Student: The target is an SRPBCC domain-containing protein from Erythrobacteraceae, possibly just one domain of it, and the binder is a nanobody.

Target: MSHTIRTQIEIDAPKERIWDILVDLDRYHEWNPFITDARGRIAPGATFEVRPRTDSGKRHVFVPQVTDYREHREFTWTGAFYFRWIALGDHTFRLTELENGRVRVDHDERIYGFAAPLLYLLTKEQIMTGFEAMNAALKTRAETIDGSAPQ

Starting binder: QVQLQESGGGLVQAGSSLRLACAATGSFSSFVLIGWYRQAPGKQRGMVAIITRDGRTRYADSVKGRFTISRDNAKNTVYLQMNSLKPEDTATYYCHAWLIDLSPPGPDFSDYWGQGTQVTVSS

A model of the two together, with the target as the first chain:
């Protein structure tokens, strides 16, 4: 049974620029309103921590691992919601060049495992809202080119 | 802020039954799952039975058919009915709750453990 949250956005920037923003976890705190504190770089097999905002009162730290990596096309990281047998989430970014020169970014979360139906129901609206905010911020950052960037 | 209190443990003969209870204080409506783990001396703590907020259950293979987890939402209490007890069931039994916080900026999770109740099954 599929429990997937799907979002998308079209960005007027080269796919390589969008990719470089996405894989540089060290700079997420500069632009990302949803994943505000992460460290490292997306690379095949890499593990990293995603920490909650320091002023949120939240305590949960995700430790996902990159489980699919196709440079400039798609990557997925997989994290456990607690124990792996309870539920897992596959968080995917996929870049598709469009005929109009823009890039479509598909930004998805697949939730699976024992507790997945409940976790999907409880979290889908918040995750969807967070993904849309992240997508919009990604678009703004990617479309801010140095040749056209203000000051 | 959630406190879990176990009760119902004791010393019994093999073949007997016991019913454990775990009473939760605070907001029980926030849990994703709650249940029972056990730890015998020299062993790691292992899952015995859990129940999710929407009523799904999971049991360790060693207790399937003998133990039943249930809940009473009005009393904020989860029960473990343990039938046909064996000496191998001897352990400290811990209540565990895993909770979700849905307030912005995103979902957060936390867990709480009770202090444990001893179950001893003599042959």
């Amino acid at each position: 049974m599929s429990h997937t949250i799907r979002t998308q956005i079209e960005i007027d920037a080269p796919k390589e620029r969008i990719w470089d923003i996405l894989v540089d976890l060290d700079r997420y705190h500069e632009w990302n309103p949803f994943i505000t504190d992460a460290r490292g770089r997306i690379a095949p097999g890499a593990t990293f921590e995603v920490r909650p905002r320091t002023d949120s009162g939240k305590r949960h730290v995700f430790v996902p691992q990159v489980t699919d990596y196709r440079e400039h096309r798609e990557f997925t990281w997989t994290g456990a919601f607690y124990f792996r047998w309870i539920a897992l989430g596959d968080h995917t970014f996929r870049l598709t060049e469009l005929e109009n020169g823009r890039v479509r970014v598909d930004h998805d979360e697949r939730i699976y495992g024992f507790a997945a139906p409940l976790l999907y129901l409880l979290t889908k609206e918040q995750i969807m809202t967070g993904f849309e905010a992240m997508n919009a911020a990604l678009k703004t950052r990617a479309e801010t080119i140095d040749g056209s960037a203000p000051q | 802020q959630v406190q879990l209190q176990e009760s119902g443990g004791g010393l019994v003969q093999a073949g007997s039954s016991l019913r454990l209870a775990c009473a939760a204080t605070g907001s029980f409506s926030s849990f994703v799952l709650i249940g029972w783990y056990r730890q015998a001396p020299g062993k790691q703590r292992g899952m015995v039975a859990i129940i999710t907020r929407d009523g799904r259950t999971r049991y360790a293979d060693s207790v399937k058919g003998r133990f039943t987890i249930s809940r009473d939402n009005a009393k904020n209490t989860v029960y473990l009915q343990m039938n046909s007890l064996k000496p191998e069931d001897t352990a400290t039994y811990y209540c565990h709750a895993w909770l979700i916080d849905l307030s912005p900026p995103g979902p957060d999770f936390s867990d709480y453990w009770g202090q444990g109740t001893q179950v001893t099954v003599s042959s």

What does the site look like?

Tutor: Target loops present hydrophobic Phe81, Tyr82, Phe83, Trp85, Ile86 and Phe114 beside a helical stretch including Leu118, Leu119 and Gln126. Another loop carries polar Lys58, Arg59 and His60. Numbering is sequential along each chain, not an antibody scheme. Every structure and binding outcome here is computed, and none is measured.

Student: With the starting binder as the parent, what does p.Ser103Glu do? This CDR3 serine has a backbone hydrogen bond to target Lys58.

Tutor: Predicted binding is reduced. Glu103 finds no lasting contact, and binder Gly106 also loses its bond to Lys58. The swap probably disturbs the loop's shape.

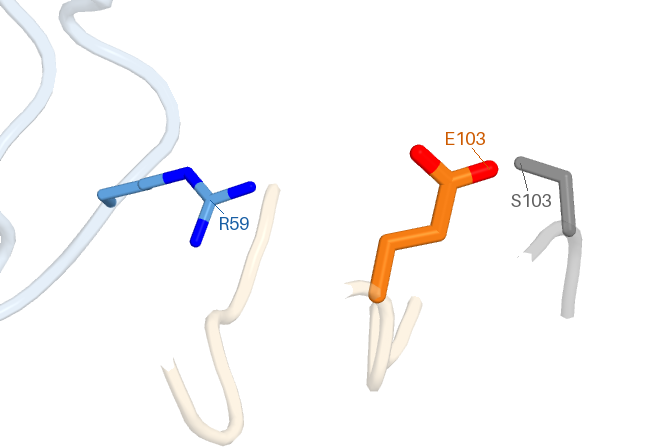
The p.Ser103Glu swap near target Arg59, with the old binder overlaid on the new pose, the old side chain gray, the new orange and target residues blue. Dashes in these pictures mark polar contacts in a single prediction; the description keeps to bonds found in a majority of the models.

Student: And p.Thr52Lys/p.Asp108Asn? Thr52 in CDR2 rests on target Phe114. Asp108 in CDR3 touches target Lys58 and His60 and hydrogen-bonds to the backbone of Arg59 and His60.

Tutor: The pair is computed to be very unfavorable, with no reliable pose. Lysine may crowd Phe114, or neutral asparagine may hold the backbone NH groups less well than aspartate.

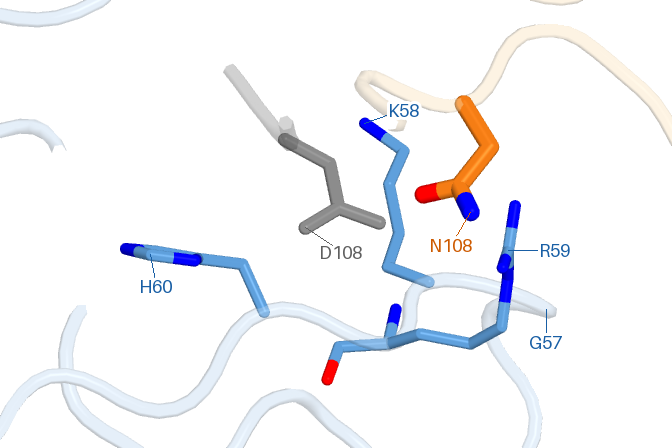
The p.Asp108Asn swap, overlaid on the parent's pose, with target Lys58, Arg59 and His60.

Student: What about p.Arg56Tyr/p.Asp108Val? Arg56 in CDR2 lies against target Phe114 and Pro117, while Asp108 holds that polar loop.

Tutor: Predicted binding is greatly reduced, and the binder's placement is uncertain. Valine's side chain cannot hydrogen-bond, a plausible cost, but the tyrosine could also be responsible.

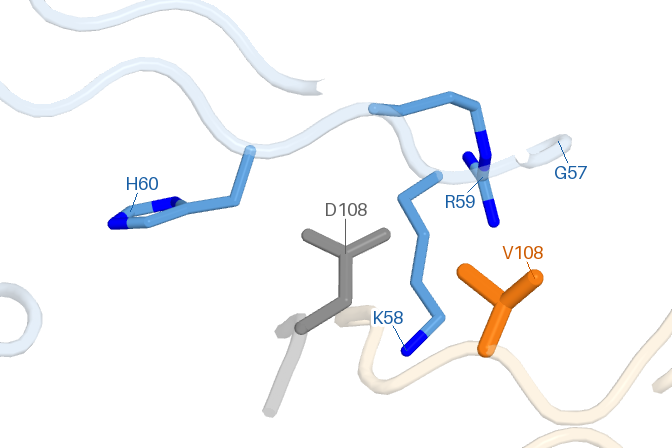
The p.Asp108Val swap, overlaid on the parent's pose, beside target Lys58, Arg59 and His60.

Student: Next is p.Arg56Phe/p.Ser110Ala, changing the same arginine and a CDR3 serine that only grazes target Arg59.

Tutor: This is computed to be strongly unfavorable, and no trustworthy pose emerges. Ser110 has little contact to lose, so I suspect position 56, where a rigid ring may not substitute for arginine's flexible, charged chain.

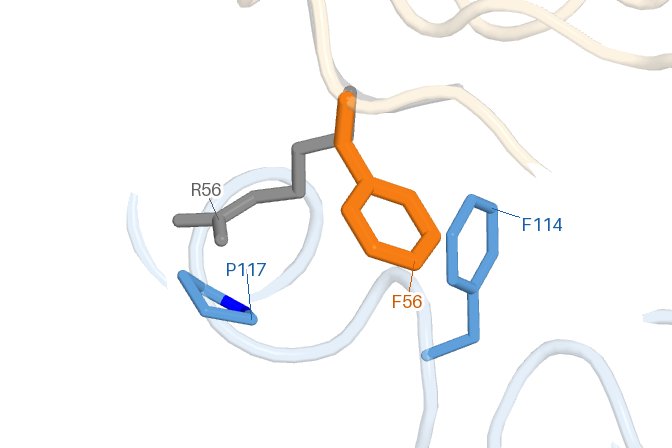
The p.Arg56Phe swap, overlaid on the parent's pose, with target Phe114 and Pro117.

Student: How does p.Leu102Gln/p.Ser103Thr fare? These CDR3 residues bond through their backbones to target Gln126 and Lys58, respectively.

Tutor: Predicted binding is reduced. Gln102 keeps its bond and adds one to the backbone of target Leu122, but Thr103 merely brushes Gln126, and binder Gly106 and Asp108 let go of Lys58. Those losses may outweigh the gain.

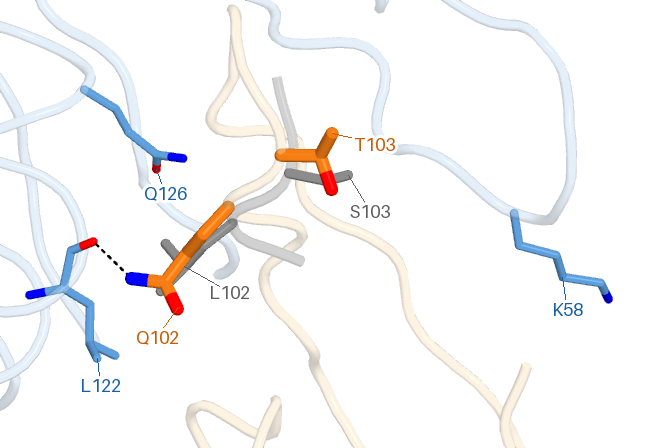
The p.Leu102Gln/p.Ser103Thr swaps with target Lys58, Leu122 and Gln126.

Student: And p.Asp54Glu/p.His96Asn? Asp54 in CDR2 touches target Leu118, and His96 in CDR3 packs against and hydrogen-bonds to target Tyr82.

Tutor: Predicted binding is sharply reduced, leaving no dependable pose. Losing the histidine ring or lengthening the acid might be the cause, but I cannot separate them.

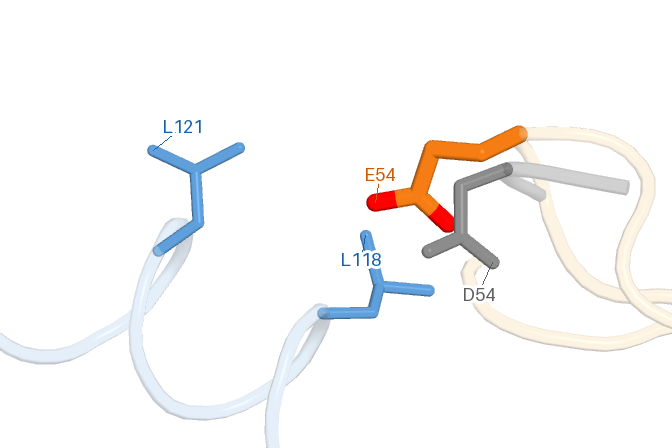
The p.Asp54Glu swap near target Leu118 and Leu121.

Student: Binder Arg53 and Asp54 both lean on target Leu118. What happens with p.Arg53Val/p.Asp54Trp?

Tutor: It is computed to be highly unfavorable, with the pose in doubt. Hydrophobic side chains generally suit a leucine surface, but these may not fit, or may distort the CDR2 turn.

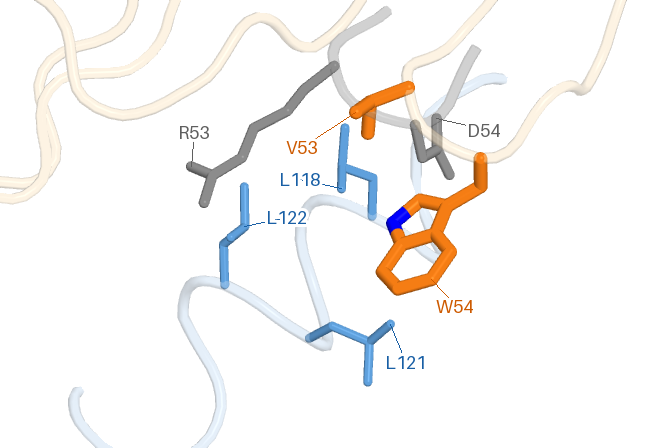
The p.Arg53Val/p.Asp54Trp swaps with target Leu118, Leu121 and Leu122.

Student: What of p.Pro105Tyr/p.Pro107Tyr in CDR3? Pro105 touches target Ser56 and Lys58, and Pro107 touches target Thr123 and Gln126.

Tutor: Predicted binding is improved, so this becomes the parent. Tyr105 lies on target Thr129 and Ala133, and Tyr107 on Phe81, Thr123 and Ile127. Binder residues 102, 103 and 106 lose their backbone bonds, while binder Phe109 gains one with target His60. The rings probably cover more nonpolar surface, though neither can be credited alone.

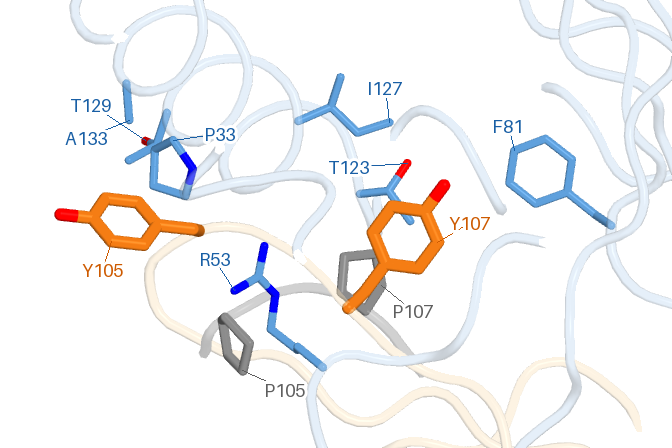
The p.Pro105Tyr/p.Pro107Tyr swaps with target Phe81, Thr123, Ile127, Thr129 and Ala133.

Student: On that parent, what about p.Arg56Thr/p.Ser110Thr? Arg56 still meets target Phe114 and Pro117, and Ser110 now touches target Lys58.

Tutor: Predicted binding is much reduced, and the pose is unresolved. Threonine may be too short at 56, or its added methyl awkward at 110.

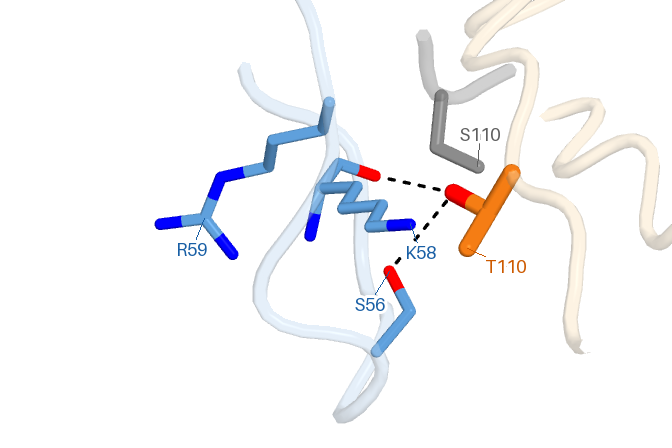
The p.Ser110Thr swap near target Ser56, Lys58 and Arg59.

Student: And p.Arg56Ser alone, at that same contact with target Phe114 and Pro117?

Tutor: That swap by itself is computed to be very unfavorable, without a credible pose. Arginine's long chain and flat guanidinium probably cover those rings in a way serine cannot. Its loss could also explain the earlier pairs involving position 56.

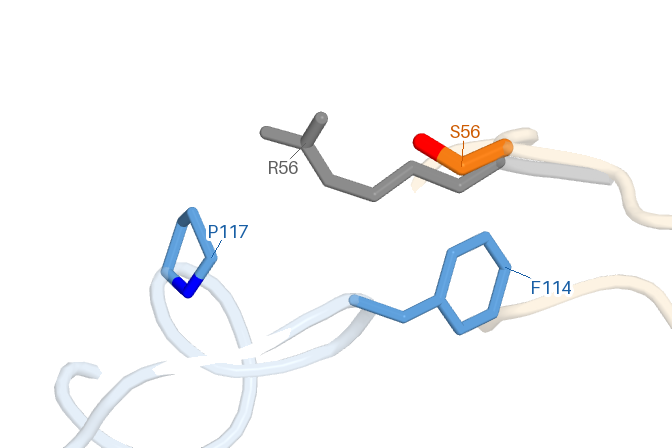
The p.Arg56Ser swap, overlaid on the parent's pose, beside target Phe114 and Pro117.

Student: How about p.Gly106Met/p.Tyr107Thr? Gly106 skims target Phe34, Arg53 and Gln126, and Tyr107 sits against target Phe81, Thr123 and Ile127.

Tutor: Predicted binding is reduced. Met106 reaches target Arg53, but Thr107 scarcely meets Thr123 and Gln126, and binder Phe109 loses its bond to target His60. The missing ring is a likely cause, though glycine's flexibility may matter too.

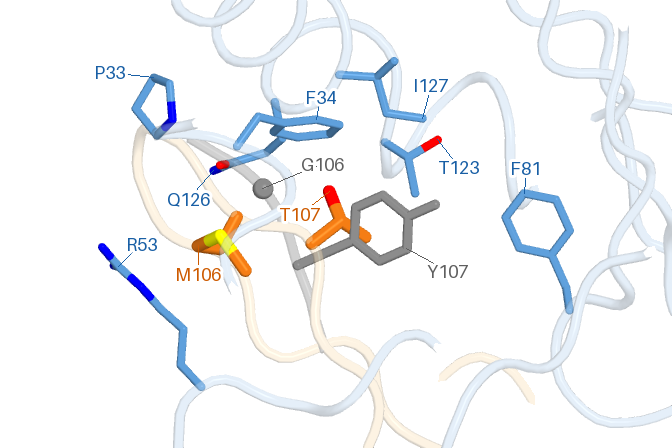
The p.Gly106Met/p.Tyr107Thr swaps with target Arg53, Phe81, Thr123, Gln126 and Ile127.

Student: Then comes p.Arg58Lys/p.Trp98Leu. Binder Arg58 in CDR2 touches target Trp85 and Phe114, and Trp98 in CDR3 spans target Phe81, Tyr82, Ile86 and Leu119.

Tutor: The pair is computed to be favorable and makes the new parent. Binder Lys58 keeps the arginine's contacts, while Leu98 retains only Tyr82, which binder His96 releases. Binder Tyr37 gains target Trp85, and binder Phe109 gains Tyr82. The contacts don't clearly explain the result; perhaps less bulk lets neighbors settle.

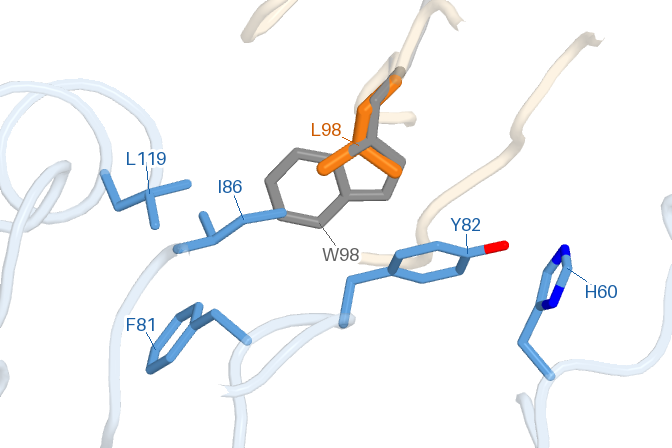
The p.Trp98Leu swap with target Phe81, Tyr82, Ile86 and Leu119.

Student: What does p.Leu33Asp/p.Tyr107Trp do? Leu33 in CDR1 meets target Ile86, and Tyr107 still contacts target Phe81, Thr123 and Ile127.

Tutor: Predicted binding is greatly reduced, and no pose can be trusted. A charge against isoleucine is probably costly, and tryptophan may overfill the tyrosine's space.

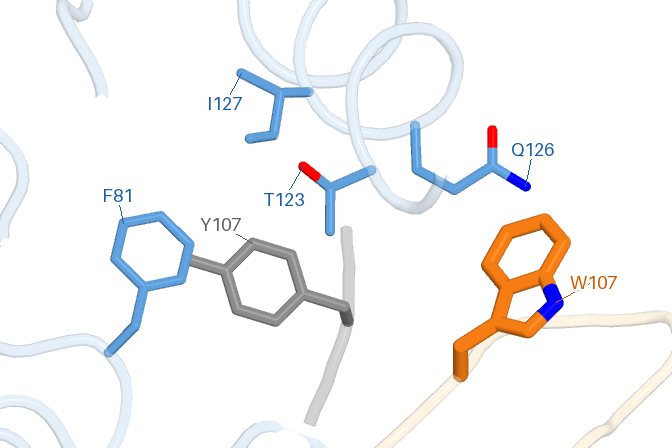
The p.Tyr107Trp swap, overlaid on the parent's pose, with target Phe81, Thr123 and Ile127.

Student: And p.Ile100Val/p.Asp111Glu in CDR3? Ile100 lightly touches target Leu122 and Thr123, while Asp111 packs against and hydrogen-bonds to target Tyr82.

Tutor: Predicted binding is essentially unchanged, so the parent stays. Val100 rests on Leu122 and Glu111 keeps the Tyr82 bond. Each swap preserves its chemistry, which probably explains the tolerance.

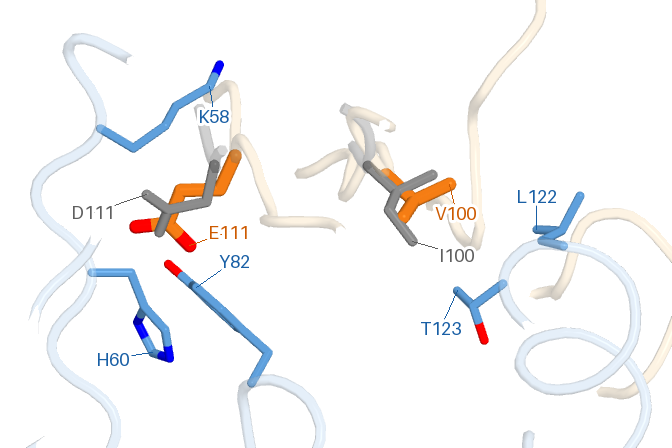
The p.Ile100Val/p.Asp111Glu swaps with target Tyr82, Leu122 and Thr123.

Student: What about p.Phe109Leu? That CDR3 ring contacts target Phe81, Tyr82 and Leu119.

Tutor: Predicted binding is improved, and this variant takes over as parent. Leu109 packs against Phe81 and His60 and restores the backbone-to-backbone bond with target His60. Binder His96, Leu98 and Trp113 pick up target Tyr82, Ile86 and Phe83, respectively. The smaller side chain seems to allow closer seating.

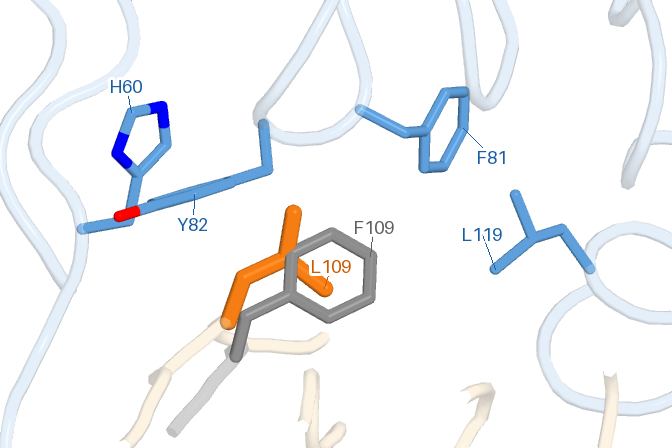
The p.Phe109Leu swap with target His60, Phe81, Tyr82 and Leu119.

Student: And p.Leu33Trp/p.Leu109Trp, replacing the leucine on target Ile86 and the one on target His60 and Phe81?

Tutor: This is computed to be strongly unfavorable. Both tryptophans add contact with target Tyr82, and Trp109 reaches Leu119, but the His60 backbone bond disappears and binder Tyr37 loses target Phe83 and Trp85. The bulk may prop the surfaces apart.

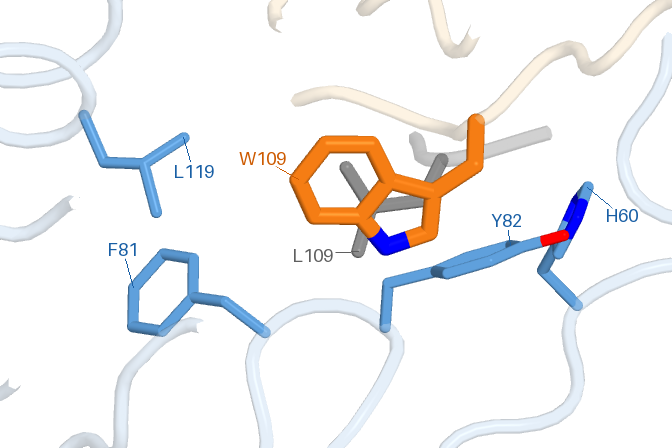
The p.Leu109Trp swap with target His60, Phe81, Tyr82 and Leu119.

Student: How does p.Asp108Glu/p.Leu109Phe do? Asp108 now touches target Pro52 and Arg59 and bonds to the backbone of target Arg53, while Leu109 holds His60 and Phe81.

Tutor: Predicted binding is reduced. Glu108 touches only target Thr54, Phe109 gives up the His60 bond, and binder Asp101 loses its salt bridge with target Arg59. Restoring phenylalanine reverses a favorable swap, so glutamate's own effect is unclear.

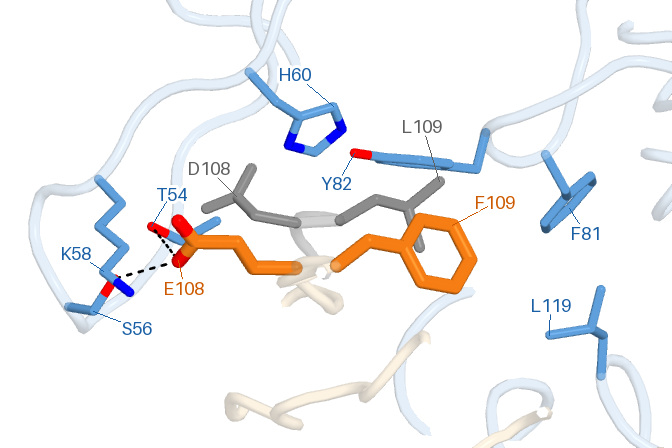
The p.Asp108Glu/p.Leu109Phe swaps with target Thr54, His60, Phe81, Tyr82 and Leu119.

Student: What about p.Leu33Phe/p.Arg56Val, at the contacts with target Ile86 and with target Phe114 and Pro117?

Tutor: Predicted binding is much reduced. Phe33 keeps Ile86 and Val56 keeps Phe114, but the Pro117 contact goes, as does binder Tyr37's hydrogen bond to target Trp85. That fits a need for arginine, although the larger residue at 33 may contribute.

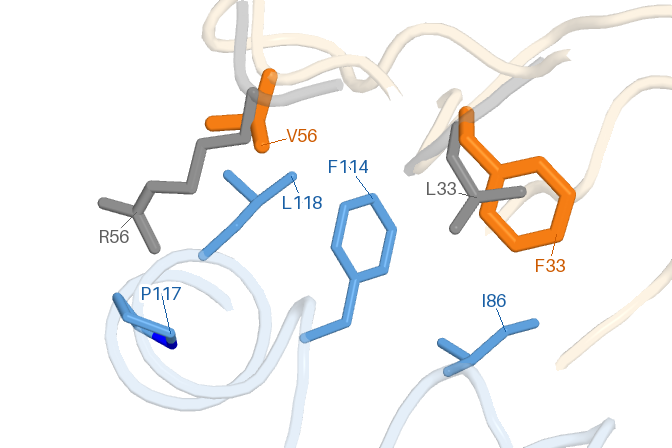
The p.Leu33Phe/p.Arg56Val swaps with target Ile86, Phe114 and Pro117.

Student: Which design is best overall?

Tutor: The one carrying p.Arg58Lys/p.Trp98Leu/p.Pro105Tyr/p.Pro107Tyr/p.Phe109Leu. Its predicted binding is greatly improved over the start, and its interface is modelled with confidence.

Final binder: QVQLQESGGGLVQAGSSLRLACAATGSFSSFVLIGWYRQAPGKQRGMVAIITRDGRTKYADSVKGRFTISRDNAKNTVYLQMNSLKPEDTATYYCHALLIDLSPYGYDLSDYWGQGTQVTVSS

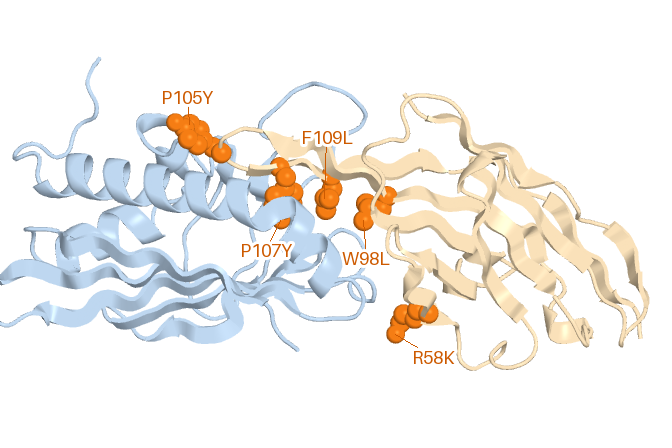
The whole final complex, with the target pale blue, the binder pale orange and side chains that differ from the start as orange spheres.

Student: So what does this target want from a binder?

Tutor: The predictions favor hydrophobic packing with side chains of the right size. Binder tyrosines at 105 and 107, introduced together, cover the target helix from Thr123 to Ala133 and reach Phe81. Binder Leu109 suits target His60 and Phe81, and Leu98, introduced with lysine at 58, suits target Tyr82 and Ile86. Binder Arg56 on target Phe114 and Pro117 is the clearest residue to keep.

Around these, the favored design retains Leu33 on target Ile86, Tyr37 on target Phe83 and Trp85, Asp101 and Asp108 on the target's polar loop, and an acid at 111 bonding to target Tyr82. The predictions argue against replacing Arg56 or putting an aromatic ring at 109. With less certainty, because those swaps come in pairs, they also disfavor charge or extra bulk at 33, threonine or tryptophan at 107, and changes to binder residues 52 to 54 or Asp108.